# Changes to a nanobody against the PNKP phosphatase domain

The target was a polynucleotide kinase PNKP phosphatase domain-containing protein, possibly just one domain of it.

Target sequence: MNTLLPAAVLVDIDGTLAARVTDRSPYDWHRVGEDAPVAAVVTVVRALHAAGHRIVVVSGRDDECRRQTESWLTHHLDVPYDELLMRRARDNRRDAVVKRELYKRHIRDRYDVQFVLDDRDQVVRMWRELGLVCFQVAPGNF

Starting nanobody (both chains numbered sequentially, with no antibody scheme): QVQLQESGGGLVQAGGSLRLSCAASGNTISDNLMGWYRQAPGKEREFVAAIFPDGFTDYADSVKGRFTISRDNAKNTVYLQMNSLKPEDTAVYYCASFKDGYWGQGTQVTVSS

The predicted pose of the binder on its target:
């Protein structure tokens, strides 16, 4: 769209960059640091950054775990990403609704988005409805 | 536009100390997540330390208690104080600015036994 905006890739966390590998509940926010990186996705994101793309991380995680999520990213992604955009505390809307709003408020007018990495069916459909190419990295029927 | 210049590397005996500096221009480090990463010959780059806008610091397990990240906002400079150095700390150390997506050029640290 606007060629003066920096090229960026949007990257989801849960089910995309990270996988639960312990007995933590998906809502056990203080324990997100226990998650393992998905090696294939991390490899692709590192390559995209090395090729000159900005990395914008967009997560449906509640921002009460922002610190734990940031620590996880610095330890496992090791790419200087531009932003981590998260769901506000007490926002119980569907993931697709939250991520569409984050896109409109913080991404659309600041980045030339090349494509999205995400896994959840509802969110993948939302990205595609916005006219973005979305690579669905894993089955996401939930 | 944004530039990161590392300095302070060198040769040091095991058990010694060094302080690395990362002077930034074109950005304001107090608004950014700033980090140090390192790469040893034949190994992948690895996380060392990070300092967040609110002052929170985080470290790789291998350096906790020995290394300290800090910043001087007036000088727009991030530091890595490295104490009790070991031969396995030998690497090129890179400064990173996350919001801007930049790496510095790196500074060599060599720890001799």
């Amino acid at each position: 769209m606007n060629t003066l905006l920096p090229a960026a890739v949007l990257v989801d966390i849960d089910g995309t960059l990270a996988a639960r590998v312990t007995d933590r509940s998906p809502y056990d926010w203080h324990r997100v640091g226990e998650d393992a990186p998905v090696a294939a996705v991390v490899t692709v994101v590192r390559a995209l950054h090395a090729a000159g793309h900005r990395i914008v991380v967009v997560s449906g995680r509640d921002d009460e775990c922002r610190r734990q999520t940031e620590s996880w990213l610095t330890h496992h992604l090791d790419v200087p990403y531009d932003e981590l955009l998260m769901r506000r505390a007490r926002d119980n809307r569907r993931d697709a609704v939250v991520k569409r709003e984050l896109y409109k408020r913080h991404i659309r007018d600041r980045y030339d988005v090349q494509f999205v990495l995400d896994d959840r069916d509802q969110v993948v459909r939302m990205w595609r409805e916005l006219g973005l190419v979305c690579f669905q990295v894993a089955p996401g029927n939930f | 536009q944004v530039q990161l210049q590392e300095s302070g590397g060198g040769l040091v005996q095991a058990g010694g100390s060094l302080r690395l500096s990362c002077a930034a221009s074109g950005n304001t480090i107090s608004d950014n997540l700033m980090g140090w990463y390192r790469q040893a010959p034949g190994k992948e780059r690895e996380f060392v330390a990070a300092i967040f806008p609110d002052g929170f610091t985080d470290y790789a397990d291998s350096v906790k208690g020995r290394f300290t990240i800090s910043r001087d906002n007036a000088k727009n400079t991030v530091y890595l104080q490295m104490n009790s150095l070991k031969p396995e700390d030998t690497a090129v150390y890179y400064c990173a600015s996350f919001k801007d997506g930049y790496w510095g050029q790196g500074t060599q640290v060599t720890v001799s036994s």

Nothing was tested at the bench, so all structures and effects on binding are model predictions.

## Lys99Gly

With Lys99Gly in CDR3, predicted binding was essentially unchanged. Lysine had only grazed target Tyr81 and Asp82, whereas glycine formed backbone-to-backbone hydrogen bonds with them. Nanobody Leu33 also settled against target Glu70 and Thr74, and nanobody Arg45 gained a salt bridge to target Asp78. These extra contacts brought no clear benefit, so the starting sequence remained the working design.

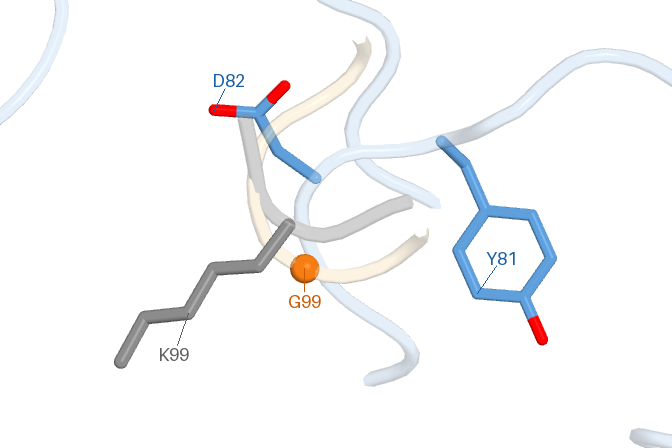
Lys99Gly beside target Tyr81 and Asp82, with the old side chain in gray, the new one in orange and target residues in blue. Only one of the repeated predictions is pictured each time, with dashes for its possible hydrogen bonds; some don't hold up in repeat predictions, and the text doesn't count them.

## Phe98Tyr

The Phe98Tyr mutant was predicted to bind far more weakly and was dropped. In CDR3, Phe98 had nestled against target Thr74, Pro80 and Tyr81, but the mutant could not be placed reliably. Tyrosine adds only a hydroxyl, which suggests that this site had little room for it or tolerated polar groups poorly.

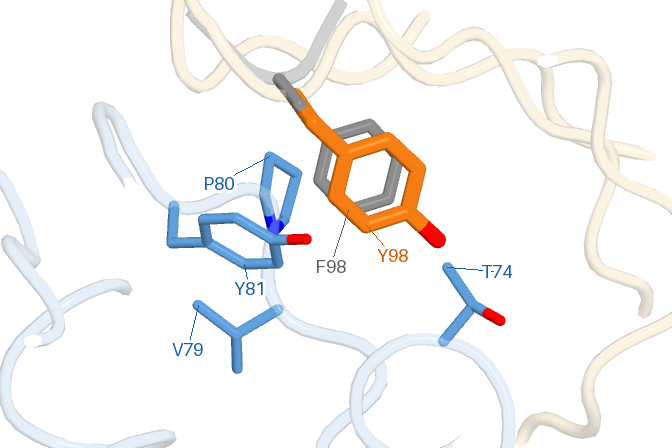
Phe98Tyr with target Thr74, Val79, Pro80 and Tyr81.

## Phe98Asp

Phe98Asp also gave much weaker predicted binding and was discarded. No dependable binding mode emerged. Aspartate removed the ring that had covered target Thr74, Pro80 and Tyr81 and introduced a charge, which is costly to bury. Both substitutions were consistent with a site that preferred a nonpolar side chain.

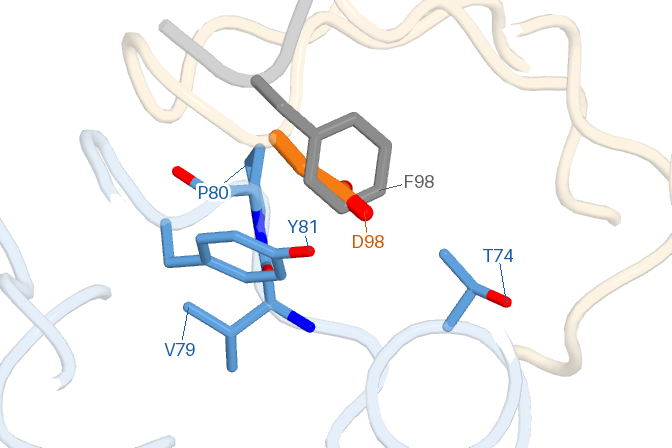
Phe98Asp overlaid on the earlier design's pose, with target Thr74, Val79, Pro80 and Tyr81.

## Phe52Tyr

Carrying Phe52Tyr in CDR2, the nanobody was predicted to bind more tightly, and this mutant became the working design. Phenylalanine had rested against Glu70 in a target helix. Tyrosine kept that contact and added a hydrogen bond to the Glu70 backbone. The hydroxyl that had been unwelcome at position 98 probably helped here because a polar partner lay within reach.

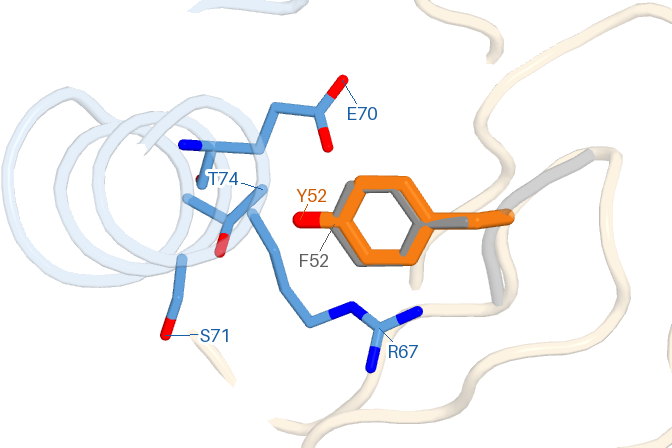
Phe52Tyr with target Arg67, Glu70, Ser71 and Thr74.

## Leu33Val/Asp58Thr/Gly101Pro

Leu33Val/Asp58Thr/Gly101Pro, one change in each CDR, was predicted to bind far more weakly and was set aside. Leu33 had lightly brushed target Thr74 and Tyr81, Asp58 had hydrogen-bonded to target Ser71, and the Gly101 backbone had bonded to target His49. The mutant's position on the target was uncertain. Proline restricts the backbone and lacks an amide hydrogen, so it may have disrupted the His49 bond, but no single change could be blamed.

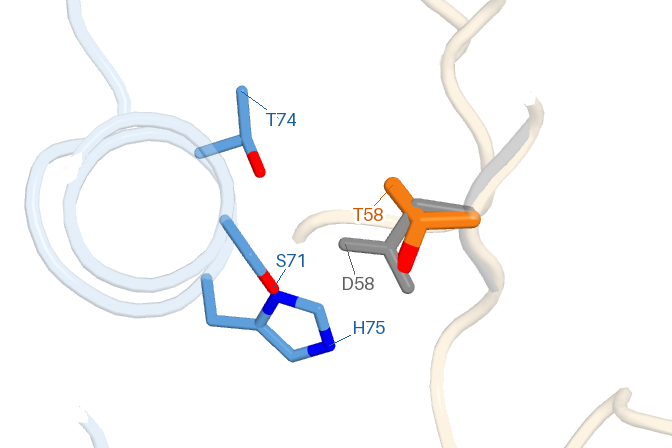
Asp58Thr overlaid on the earlier design's pose, with target Ser71, Thr74 and His75.

## Phe56Ile

Predicted binding weakened with Phe56Ile in CDR2, and the change was not kept. The phenyl ring had lain against target Arg67, which isoleucine hardly reached. Nanobody Tyr52 also lost its hydrogen bond to the target Glu70 backbone. A flat aromatic face can interact favorably with arginine's positive charge, and a branched aliphatic group was probably a poor substitute.

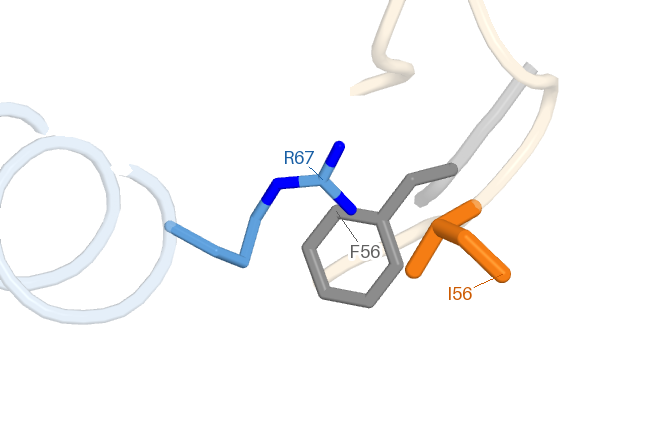
Phe56Ile beside target Arg67.

## Asn32Lys

The CDR1 mutant Asn32Lys was predicted to bind more weakly, so Asn32 stayed. Neither side chain made lasting contact with the target, yet the bond from nanobody Tyr52 to the target Glu70 backbone disappeared. An indirect effect on the loops was possible, although the contacts did not reveal a cause.

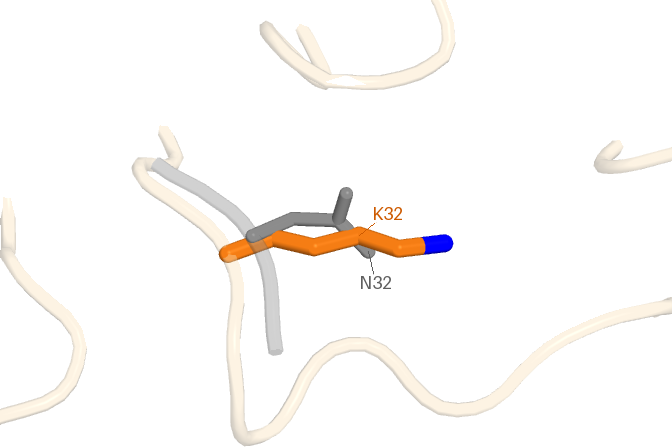
Asn32Lys, with no target residue near enough to draw.

## Tyr102Thr

Tyr102Thr in CDR3 was predicted to tighten binding and joined Phe52Tyr in the working design. Tyrosine had skimmed target Arg54 and Pro80, while threonine retained only a faint contact with Pro80. No new contact at this position explained the gain. Removing a bulky ring that contributed little may have let CDR3 sit more comfortably.

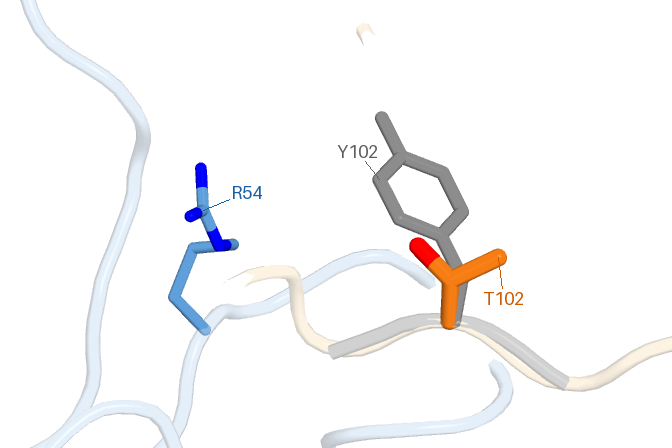
Tyr102Thr near target Arg54.

## Leu33Pro

Leu33Pro was predicted to bind much more weakly and was rejected. In CDR1, Leu33 had made only glancing contact with target Thr74 and Tyr81, yet the mutant had no well-defined placement. Losing so little contact seemed an insufficient explanation, and proline may have distorted the backbone where CDR1 entered the framework.

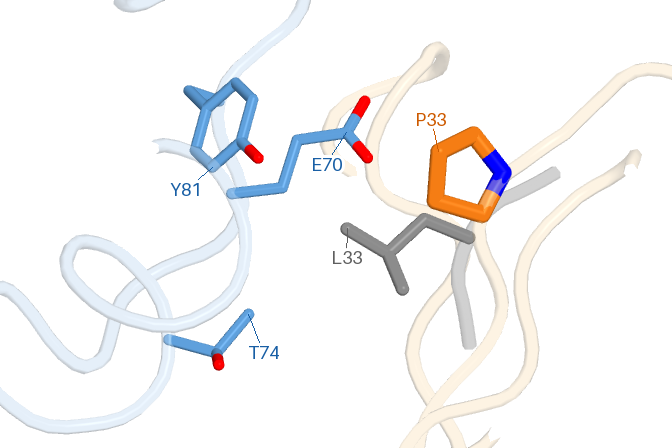
Leu33Pro with target Glu70, Thr74 and Tyr81.

## Lys99Leu

A large drop in predicted binding followed Lys99Leu, which was not retained. In the working design, the Lys99 backbone now hydrogen-bonded to target Arg54. Leucine lacked that bond and only brushed target Tyr81 and Asp82. Since glycine had been tolerated earlier, lysine itself seemed dispensable, and a branched hydrophobic group may simply have fitted badly beside this target loop.

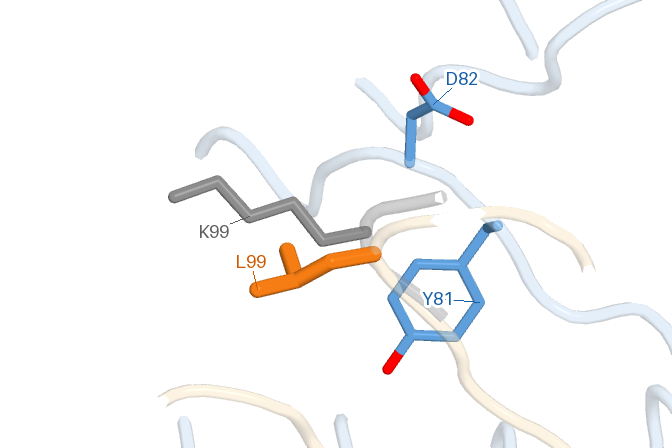
Lys99Leu beside target Tyr81 and Asp82.

## Phe98Leu/Lys99Trp/Gly101Phe

The CDR3 mutant Phe98Leu/Lys99Trp/Gly101Phe was predicted to bind far more weakly and went no further. It could not be positioned with confidence. The changes removed the ring lying against target Thr74, Pro80 and Tyr81, and added bulk at positions whose backbones had bonded to target Arg54 and His49. Lost packing or crowding could each have contributed.

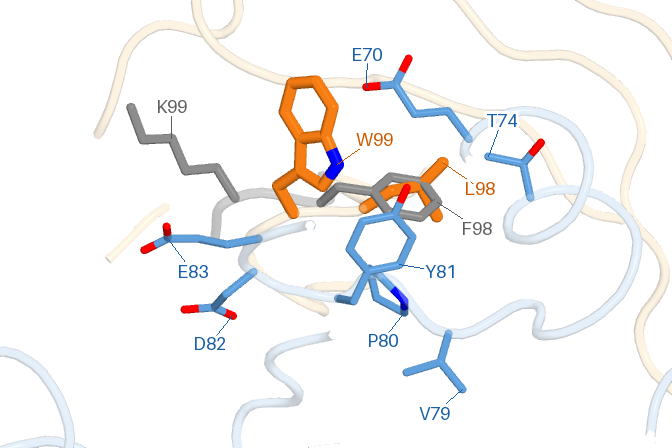
Phe98Leu and Lys99Trp overlaid on the earlier design's pose, with target Glu70, Thr74 and Val79 through Glu83.

## Tyr59Phe

Tyr59Phe in CDR2 was predicted to bind about as tightly as the working design, which stayed as it was. Both rings made only marginal contact with target His75, suggesting that the hydroxyl did little at this interface.

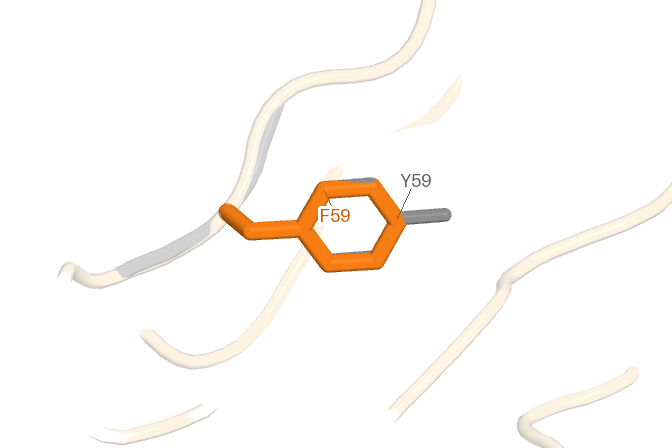
Tyr59Phe, with no target residue close enough to show.

## Tyr52Arg/Asp54Thr/Thr102Val

For Tyr52Arg/Asp54Thr/Thr102Val, predicted binding was far weaker, and the mutant was discarded. No reliable complex emerged. Tyr52 had leaned on target Glu70, Asp54 had formed a salt bridge with target Arg67, and Thr102 had grazed target Pro80. Removing a negative charge and adding a positive one near Arg67 could have been unfavorable, but the changes were not tested separately.

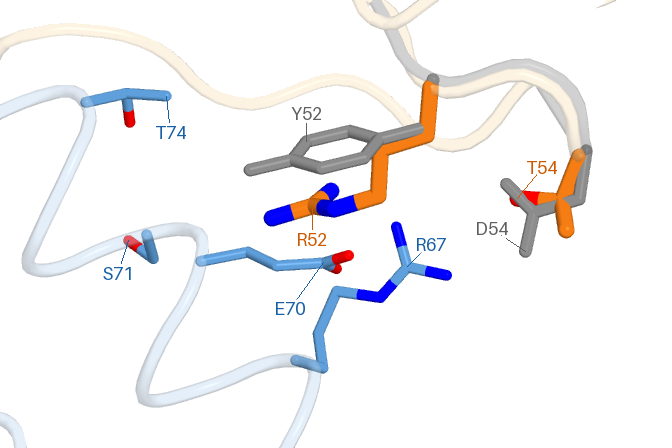
Tyr52Arg and Asp54Thr overlaid on the earlier design's pose, with target Arg67, Glu70, Ser71 and Thr74.

## Phe56Ile with Thr102 present

Repeated in the current working design, Phe56Ile was again predicted to bind more weakly and was left out. Close contact with target Arg67 once more dwindled to a light touch. This time no other contact was lost, strengthening the inference that the ring itself mattered.

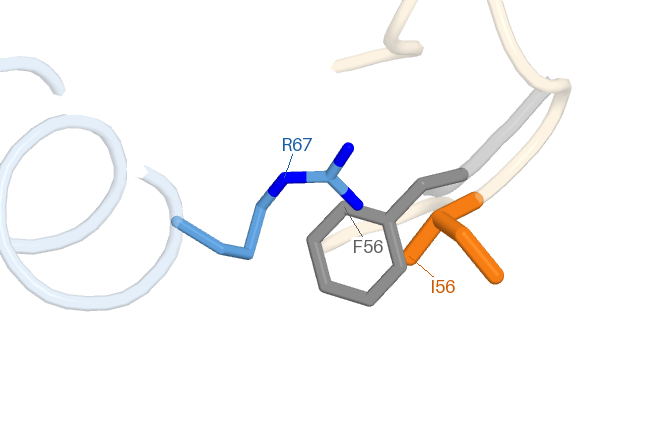
Phe56Ile next to target Arg67.

## Ser97Leu

With Ser97Leu in CDR3, the nanobody was predicted to bind more weakly, so serine was retained. Both residues only skimmed target Pro80, but framework Arg45 of the nanobody lost a hydrogen bond to the target Asp78 backbone. The larger side chain may have nudged the interface without adding useful packing.

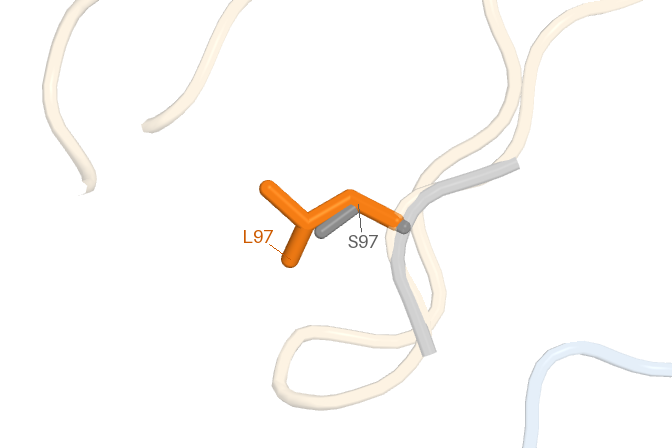
Ser97Leu, with no target residue within drawing range.

## Asn32Lys/Lys99Leu/Thr102Tyr

Asn32Lys/Lys99Leu/Thr102Tyr gave far weaker predicted binding and was not adopted. The nanobody shifted on the target. Position 99 exchanged its backbone bond to target Arg54 for packing against target Trp29, Arg90 and Asn92, and the previously unengaged position 32 brushed Asn92. Position 102 and nanobody Ala96 both lost contact with target Pro80. Each incoming residue had already been the less favorable option in a single comparison, and the new contacts apparently did not compensate.

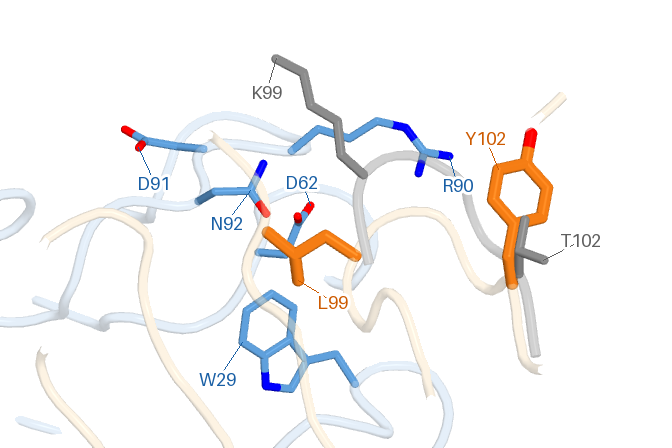
Lys99Leu and Thr102Tyr, with the old binder overlaid on the new pose near target Trp29, Asp62, Arg90, Asp91 and Asn92.

## Phe56Tyr/Tyr59Phe/Lys99Gly

The Phe56Tyr/Tyr59Phe/Lys99Gly mutant was predicted to bind more tightly and became the working design. Tyr56 preserved the aromatic contact with target Arg67, and position 59 still only grazed target His75. At position 99, the backbone bond to target Arg54 gave way to one with the target Tyr81 backbone. Nanobody Leu33 gained packing against target Thr74, as did nanobody Phe98 against target Val79.

Tyr59Phe and Lys99Gly had each been neutral alone, the latter in an earlier background, and Phe56Tyr was never tried by itself. The gain could therefore be assigned only to the combination.

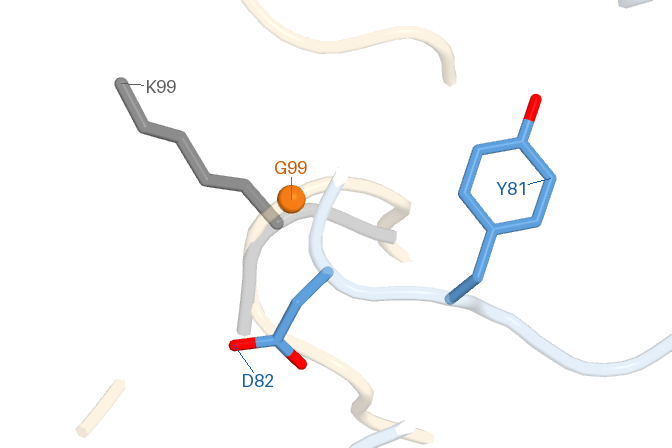
Lys99Gly with target Tyr81 and Asp82.

## The resulting nanobody and what the target favored

The best design carried Phe52Tyr/Phe56Tyr/Tyr59Phe/Lys99Gly/Tyr102Thr. It was predicted to bind far more tightly than the starting nanobody, with a confidently modelled interface.

Final sequence: QVQLQESGGGLVQAGGSLRLSCAASGNTISDNLMGWYRQAPGKEREFVAAIYPDGYTDFADSVKGRFTISRDNAKNTVYLQMNSLKPEDTAVYYCASFGDGTWGQGTQVTVSS

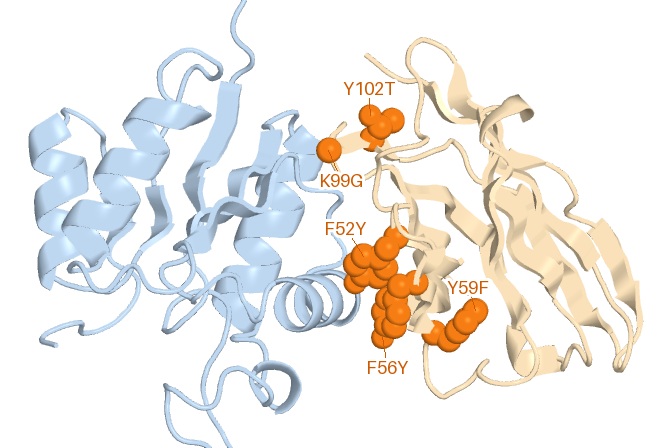
The final complex, with the target in pale blue, the nanobody in pale orange and side chains that differ from the start as orange spheres.

Along the target helix from Arg67 to His75, the predictions favored aromatic and acidic residues in CDR2. Tyr52 lay against target Arg67 and Glu70, its hydrogen bond now reaching the target Ser71 backbone. Position 56 suited a ring against Arg67, alongside the salt bridge from nanobody Asp54, while nanobody Asp58 hydrogen-bonded to target Ser71 and His75. Leu33 in CDR1 covered target Glu70 and Thr74.

At the target loop from Asp78 to Asp82, they favored phenylalanine at nanobody position 98, surrounded by small residues: Ser97, Gly99, Gly101 and Thr102. Gly99 bonded through its backbone to target Tyr81, and Gly101 to target His49 and Pro80.

The framework also contributed, although its positions were never varied. Nanobody Glu44 and Arg45 formed salt bridges with target Arg46 and Asp78, respectively, while nanobody Tyr37, Phe47 and Trp103 packed along the target surface from Thr74 to Pro80.

In the nanobody, the predictions argued against polar replacements for Phe98, isoleucine at 56, leucine at 97 or 99, a return to tyrosine at 102, proline at 33 and lysine at 32.